Nanobody substitutions at an acidic site on a DUF6894 domain

This site posed a problem of mixed chemistry. The target, a DUF6894 domain-containing protein, presented leucines and aromatic rings interspersed with many aspartates and glutamates. Covering nonpolar side chains is usually favorable, but stripping water from a neighboring carboxylate is costly unless something replaces its hydrogen bonds.

Target sequence: MLRYFFDIRDGTGLYPDEEGLEFPDQRSAEMEAARTLGELARDFAALDDRHDVAIEVRTEDGAVFKAAFIFETRHPRQ

Starting nanobody: QVQLVESGGGLVQAGGSLRLSCAASGYTSRIINMGWYRQAPGKERELVAGIIGPSRRTYYADSVKGRFTISRDNAKNTVYLQMNSLKPEDTAVYYCAALRLGPGTTYYWGQGTQVTVSS

Predicted complex (target, then binder):
Amino acid sequence: MLRYFFDIRDGTGLYPDEEGLEFPDQRSAEMEAARTLGELARDFAALDDRHDVAIEVRTEDGAVFKAAFIFETRHPRQ
Amino acid sequence: QVQLVESGGGLVQAGGSLRLSCAASGYTSRIINMGWYRQAPGKERELVAGIIGPSRRTYYADSVKGRFTISRDNAKNTVYLQMNSLKPEDTAVYYCAALRLGPGTTYYWGQGTQVTVSS
């Protein structure tokens, strides 16, 4: 069991997880981050007001995984 | 485990206002998102508004922008939905929902509160 921290990043900044959660391996922590991100992205995809959001996973030894839902819109021609 | 309790629903005339409240209890430290959904008879449940816990960024369905405001009390695990300029088409059961990050993470749902807007 290691402790993994799930920082939230959106358009306003990065918001550190100060508490963390214990998982038996990194894959389990990655799956949790990806699943949670998917639920957030589903809500955002239903809106005209598109939002980027990321979950950045780290241990005490540094970053180990990032997942992001990113909306990128091509600029209209002028 | 998270419990969500809604309040503030009722009957109101078109053009009126209501304020819904949703109090969260239990394992609330891992809630990363809270929001309001609604379901009218014969329709699918739809997102109304939400708030991201860490950043407090809010987002709204197009049908309610400019009329509804979601907010959160820092000292409480309580989320509010201020509903202004209500229309008959806003008539629905309004559900509070919370997304928790952790093993077995899902949306947690309240029992719902009825909002009826008369013409």

All structures and binding effects described here were inferred by computation, and none was observed experimentally. Numbering is sequential along each chain and follows no antibody scheme. In the starting model, all three of the nanobody's binding loops (CDR1, CDR2 and CDR3) met the target, along with some framework residues. Each round modified the best design so far and was compared with it.

1. L99V and L101F, both in CDR3, scored far below the starting design. L99 had rested on target T36, E39 and L40, and L101 on target F6, E32 and T36. The variant yielded no reliable bound structure. Valine shortens one side chain and phenylalanine enlarges the other, so either could have spoiled the fit. Both leucines were kept.

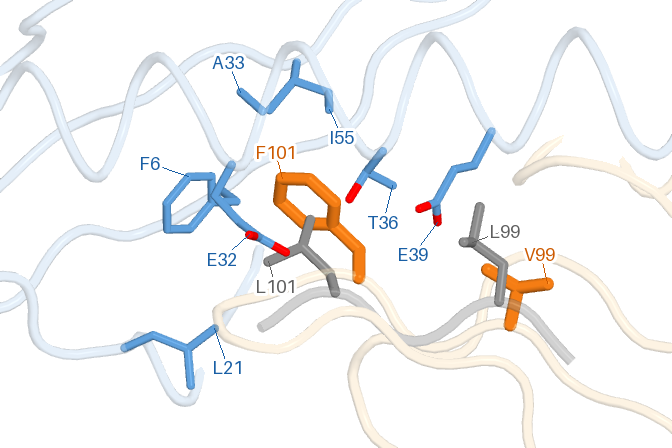
L99V and L101F near target F6, E32, T36 and E39, with old side chains in gray, new ones in orange and target residues in blue. Each close-up shows one of several predicted models, with close polar atoms joined by dashes; some don't hold up in repeat predictions, and the text doesn't count them.

2. R57K in CDR2 scored level with the starting design. Arginine had hydrogen-bonded to target H51, whereas lysine only grazed target D10, G11 and H51. Framework Y37 gained packing against target D43. With the positive charge preserved, that particular hydrogen bond seemed dispensable, but the substitution offered no advantage and was not adopted.

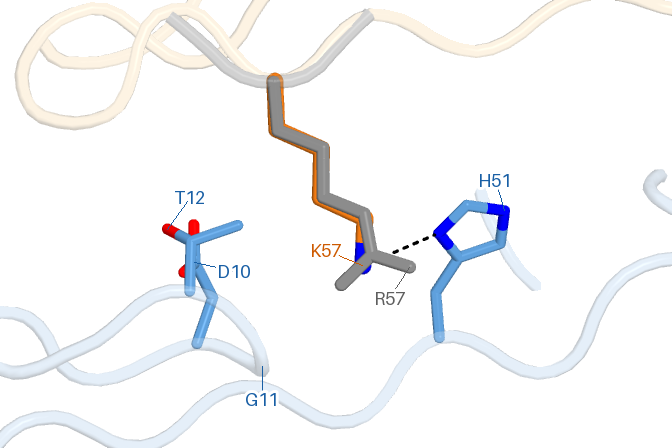
R57K with target D10, G11, T12 and H51.

3. I32E in CDR1 and P103V in CDR3 were strongly disfavored by the calculation. Binder I32 had packed against target T36 and P103 against target F23, and the variant could not be placed with confidence. A carboxylate replacing a nonpolar contact on an acidic surface was a plausible cause, although removing proline could also have changed the loop. Neither was kept.

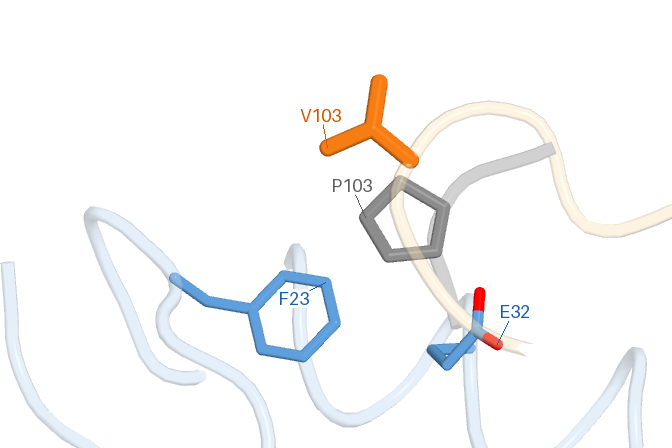
P103V with target F23 and E32.

4. S55M in CDR2 and G102D in CDR3 scored below the starting design. Serine had hydrogen-bonded to target D10 and lain against target Y15, while methionine found no lasting contact. The backbone of G102 had bonded to target E32, and aspartate now put a negative charge beside that glutamate. A new salt bridge from binder R57 to target D10 apparently did not compensate, and the pair was dropped.

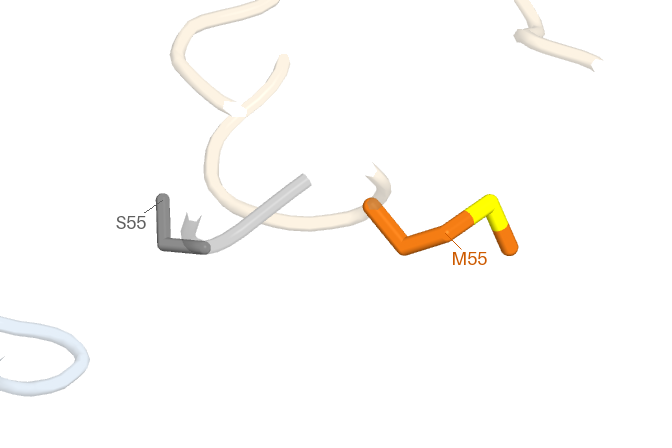
S55M, with the old binder superimposed on the new pose and no target residue near enough to draw.

5. R30A in CDR1 with T105I in CDR3 was computed to be very unfavorable. R30 had formed a salt bridge with target D17 and leaned on target L21. T105 had hydrogen-bonded to target E32 and packed against target R35. Neither replacement side chain can donate a hydrogen bond, which may explain why no dependable complex emerged. Their separate effects were unresolved, and the starting design stood.

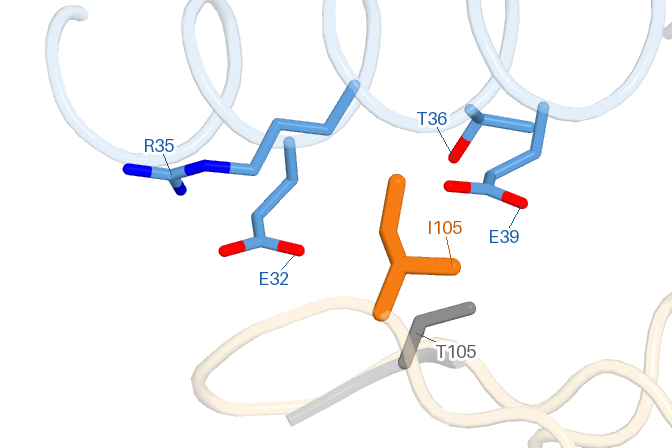
T105I with target E32, R35, T36 and E39.

6. G104R in CDR3 was favored by the calculation and became the best design so far. Glycine had only brushed target R35, and arginine brought a like charge close to it. Nearby, binder T105 gained packing on target T36, while L101 lost contact with target F6. These contacts did not explain the gain. Restricting a flexible glycine or adding positive charge opposite an acidic protein might have helped.

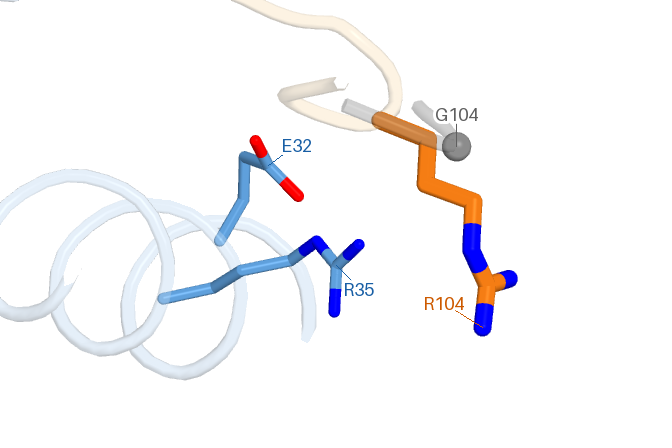
G104R with target E32 and R35.

7. N33Y in CDR1 was expected to reduce affinity. In the G104R design, asparagine had hydrogen-bonded to target D43, and tyrosine instead packed against target L40 and F44. Framework Y37 picked up a bond to target D43, but binder R57 lost its contacts with target L47 and the backbone of target D49. In this background, the added nonpolar contact apparently did not pay for the rearrangement, and N33 stayed.

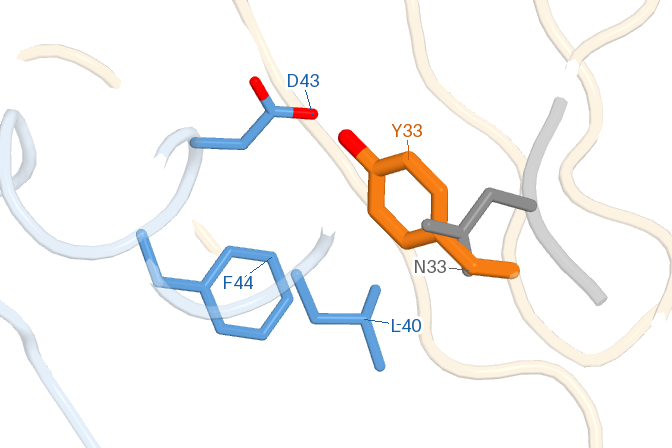
N33Y with target L40, D43 and F44.

8. R57Y in CDR2 and P103W in CDR3 scored below the G104R design. Tyrosine still packed on target H51 but lacked arginine's hydrogen bonds to that residue and to the target D49 backbone. Tryptophan lay against target F23 and P24, in a region proline had hardly reached. Binder I52 also lost its packing on target D43 and F44. The extra aromatic surface seemed a poor exchange for these losses, and both substitutions were discarded.

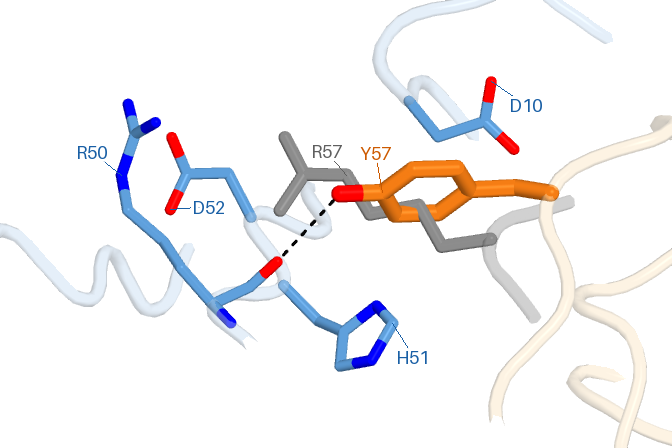
R57Y with target D10, R50, H51 and D52, with the old binder superimposed on the new pose.

9. Y59L in CDR2 plus P103I in CDR3 was computed to be strongly unfavorable. Tyrosine had covered target A46 and L47, while leucine sat against target L47 and D49, offering the aspartate no polar partner. Isoleucine made firmer contact with target L21 and F23 than proline had. However, binder S55 came away from target Y15, and R57 lost its bond to the target D49 backbone. Disturbance of CDR2 may have outweighed the new packing, and neither was retained.

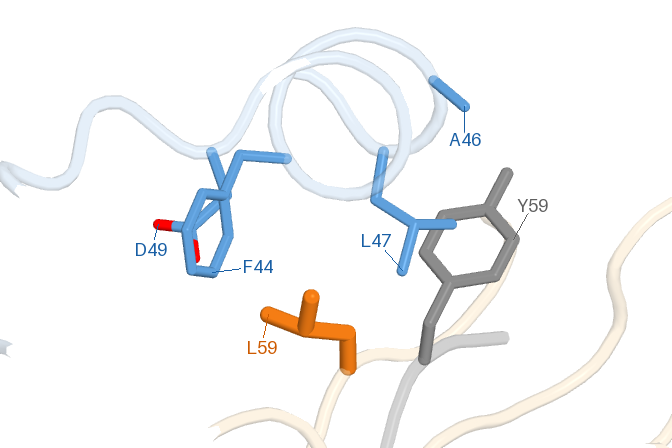
Y59L with target F44, A46, L47 and D49.

10. I52L in CDR2 was disfavored by the calculation. Isoleucine had packed on target D43 and F44, whereas leucine met target D10 and L40. Binder R57 again lost its bond to the target D49 backbone, and framework K65 lost a salt bridge with target D48. Because the two side chains are isomers, the result suggested that the position of the branch mattered. I52 was kept.

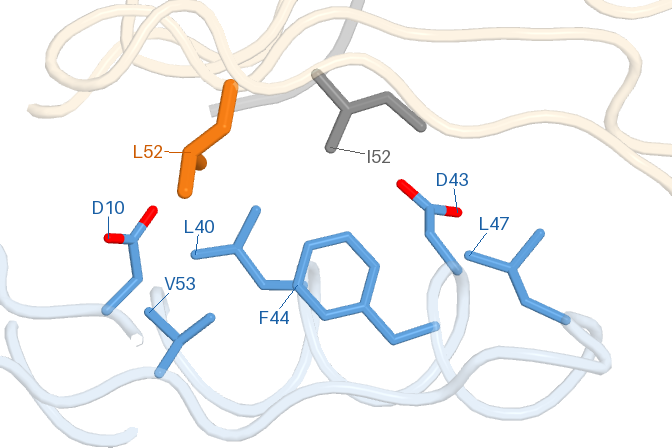
I52L with target D10, L40, D43, F44, L47 and V53.

11. G53M and Y59E, both in CDR2, scored far below the G104R design. Glycine had lightly touched target F44, and methionine made no persistent contact. Glutamate, replacing the tyrosine that covered target A46 and L47, reached target F44 and L47 and hydrogen-bonded to target H51, but sat near the like charge of target D49. Repulsion was a reasonable suspect, though methionine may also have disturbed the loop, since binder P54 left target I8. The pair was dropped.

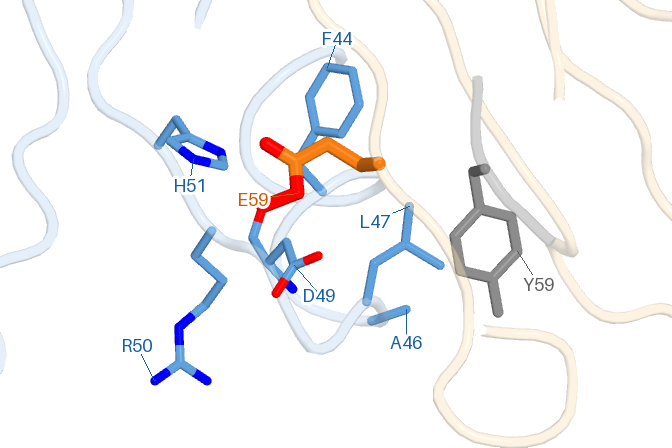
Y59E with target F44, A46, L47, D49, R50 and H51.

12. P103E and Y107R, both in CDR3, were expected to enhance affinity, and both were carried forward. Tyrosine had hydrogen-bonded to target D43. Arginine formed salt bridges with target E39 and D43 and also bonded to the E39 backbone. Those acids lie about one helical turn apart, a convenient spacing for a single guanidinium group. Glutamate packed on target L21, which proline had only skimmed. The salt bridges were the likelier benefit, but the pairing left that unproven.

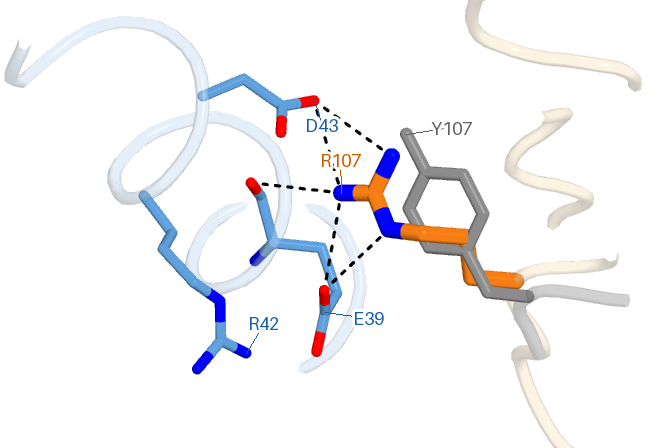
Y107R with target E39, R42 and D43.

13. N33Y in CDR1 with G53V in CDR2 scored above the round 12 design and replaced it. Asparagine had touched target L40 and bonded to target D43, while tyrosine again packed on target L40 and F44. Neither glycine nor valine at binder position 53 held a steady contact. Since N33Y alone had been disfavored in round 7, context evidently mattered. Valine may have reshaped CDR2, or R107 may have made asparagine's bond to target D43 redundant.

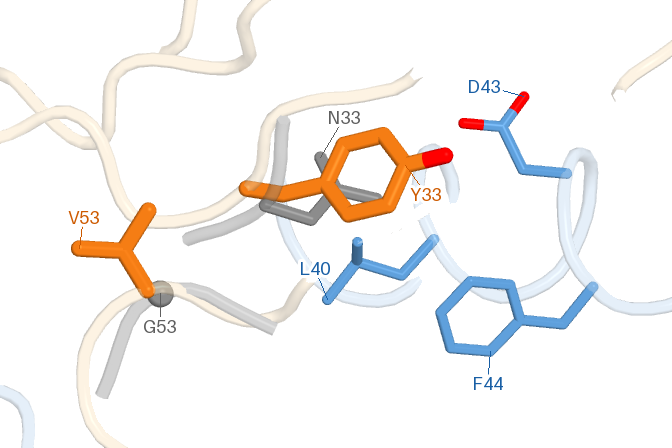
N33Y and G53V with target L40, D43 and F44.

14. Y59N in CDR2 and R100E in CDR3 were computed to be favorable and joined the best design so far. Asparagine kept tyrosine's contacts with target F44, L47 and H51 and added target D49, while the backbone of binder T58 gained a hydrogen bond to target H51. A small neutral amide may have let the loop settle closer. R100 had made no stable contact and glutamate only grazed target T36, so its share of the gain was unclear.

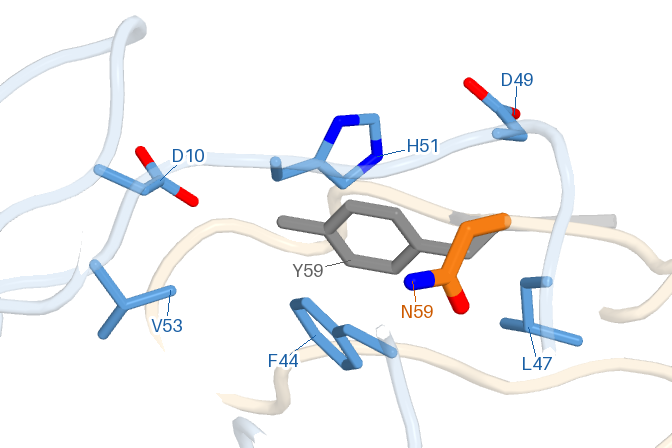
Y59N with target D10, F44, L47, D49, H51 and V53.

15. S55N in CDR2 and R107Y in CDR3 scored far below the round 14 design. Asparagine preserved serine's hydrogen bond to target D10 and its packing on target Y15, although binder T58 and N59 lost contacts with target H51. Tyrosine replaced arginine's salt bridges with packing on target E39 and a hydrogen bond to target D43. This was consistent with round 12 in favoring a charge there, but S55N could have contributed too. Neither was adopted.

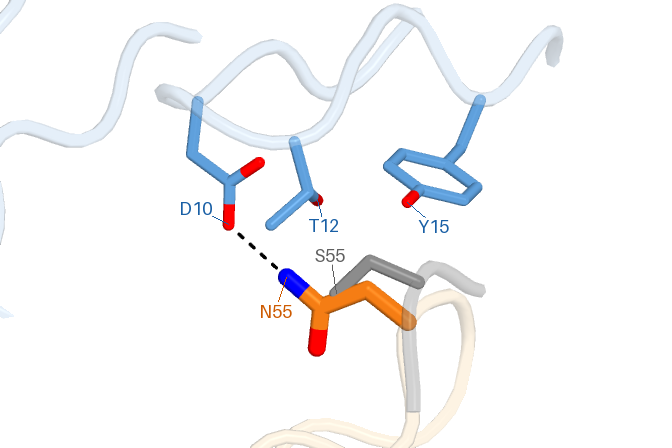
S55N with target D10, T12 and Y15.

16. Y27S in CDR1 and N59R in CDR2 were expected to lower affinity. Tyrosine had hydrogen-bonded to target E19, which the shorter serine did not reach. Arginine kept asparagine's packing on target F44, L47 and D49 and bonded to the D49 backbone, but formed no salt bridge. Its contact with target H51 was gone, as was the bond from binder T58. Either substitution could have been responsible, and both were set aside.

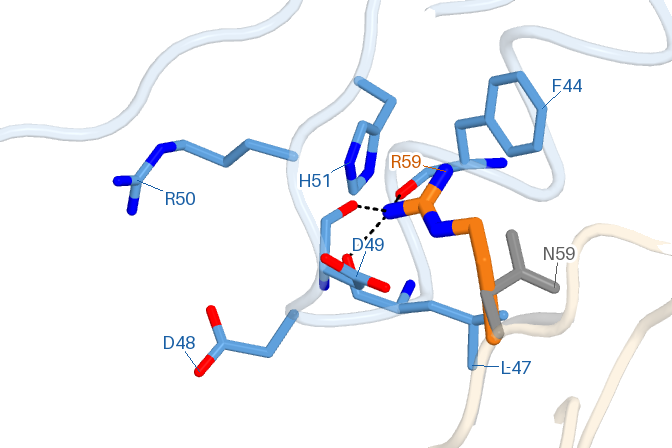
N59R with target F44, L47, D48, D49, R50 and H51.

17. S55V in CDR2 was heavily disfavored by the calculation. Valine packed on target D10 and Y15 but could not supply serine's hydrogen bond, leaving a nonpolar group against a carboxylate. Binder R57 gained a salt bridge to target D10, while I52 lost contact with that aspartate and T58 lost its bond to target H51. This single substitution suggested that serine's small size and hydroxyl suited the spot, and S55 stayed.

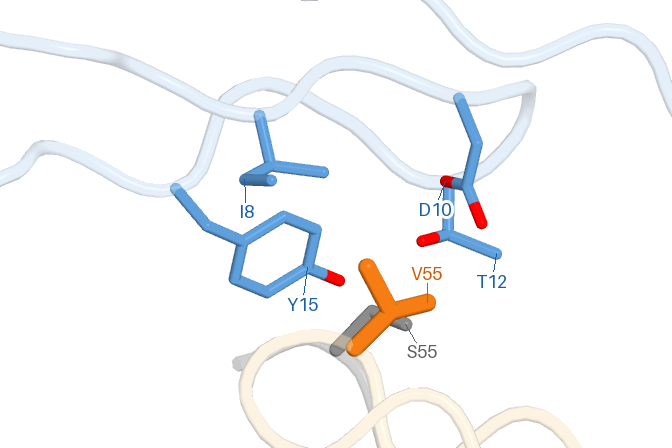
S55V with target I8, D10, T12 and Y15.

18. R30E in CDR1 with L99F in CDR3 scored far below the round 14 design. Arginine had formed salt bridges with target D17 and E19 and packed on target L21. Glutamate lost these and faced the like charge of target D17, and binder S29 lost its bond to target E19. Phenylalanine contacted target E39 and L40 just as leucine had. The charge reversal was the more apparent liability, though it was not isolated, and neither was kept.

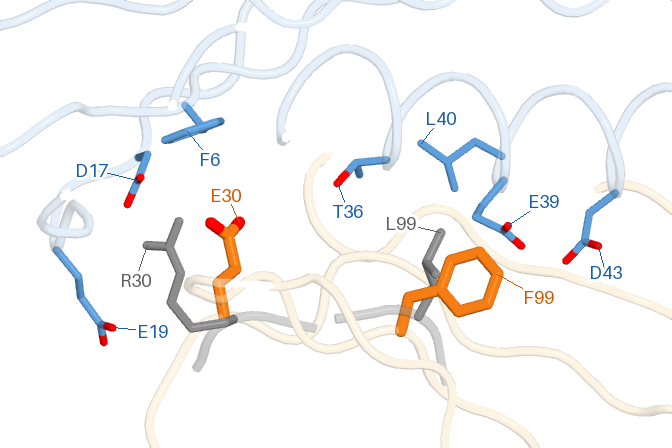
R30E and L99F with target F6, D17, E19, T36, E39, L40 and D43.

The best design overall came from round 14 and carried N33Y, G53V, Y59N, R100E, P103E, G104R and Y107R. It scored far above the starting nanobody, and its interface was predicted with confidence.

Final nanobody: QVQLVESGGGLVQAGGSLRLSCAASGYTSRIIYMGWYRQAPGKERELVAGIIVPSRRTNYADSVKGRFTISRDNAKNTVYLQMNSLKPEDTAVYYCAALELGERTTRYWGQGTQVTVSS

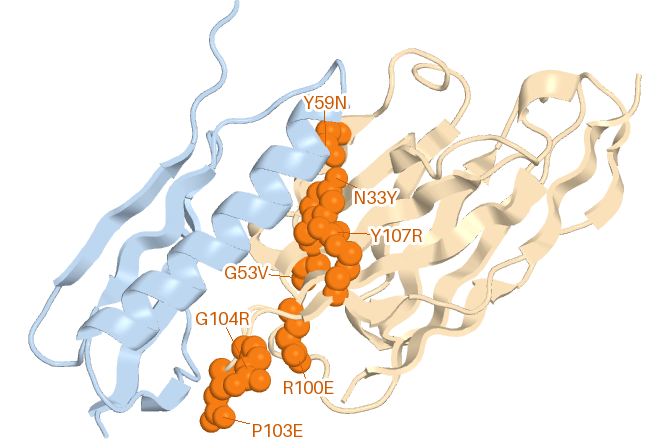
The whole final complex, with the target in pale blue, the binder in pale orange and side chains that differ from the start as orange spheres.

The predictions favored a binder that paired the target's acids with positive charges or hydrogen bond donors. Binder R30 met target D17 and E19, supported by Y27 and S29, and binder R107 met target E39 and D43. Hydroxyls linked binder S55 to target D10, T105 to target E32, and framework Y37 to target D43.

Between these polar anchors, the models favored well-fitted nonpolar side chains: binder I32, L99 and L101 along target T36 and L40, I52 against target F44, and P54 against target I8 and Y15. Tyrosine at binder position 33 was favored only in the later background that included V53. The best design also had a small neutral amide at position 59, beside target D49 and H51, and arginine at 104, whose benefit remained unexplained.

The calculations argued most directly against valine at binder position 55 and leucine at 52. Evidence from paired substitutions also cautioned against removing the arginines at 30 and 107, resizing the CDR3 leucines, or placing acids beside target D17, E32 or D49. Glutamates were accommodated at binder positions 100 and 103, so the predicted penalty for negative charge appeared to depend on its immediate neighbors.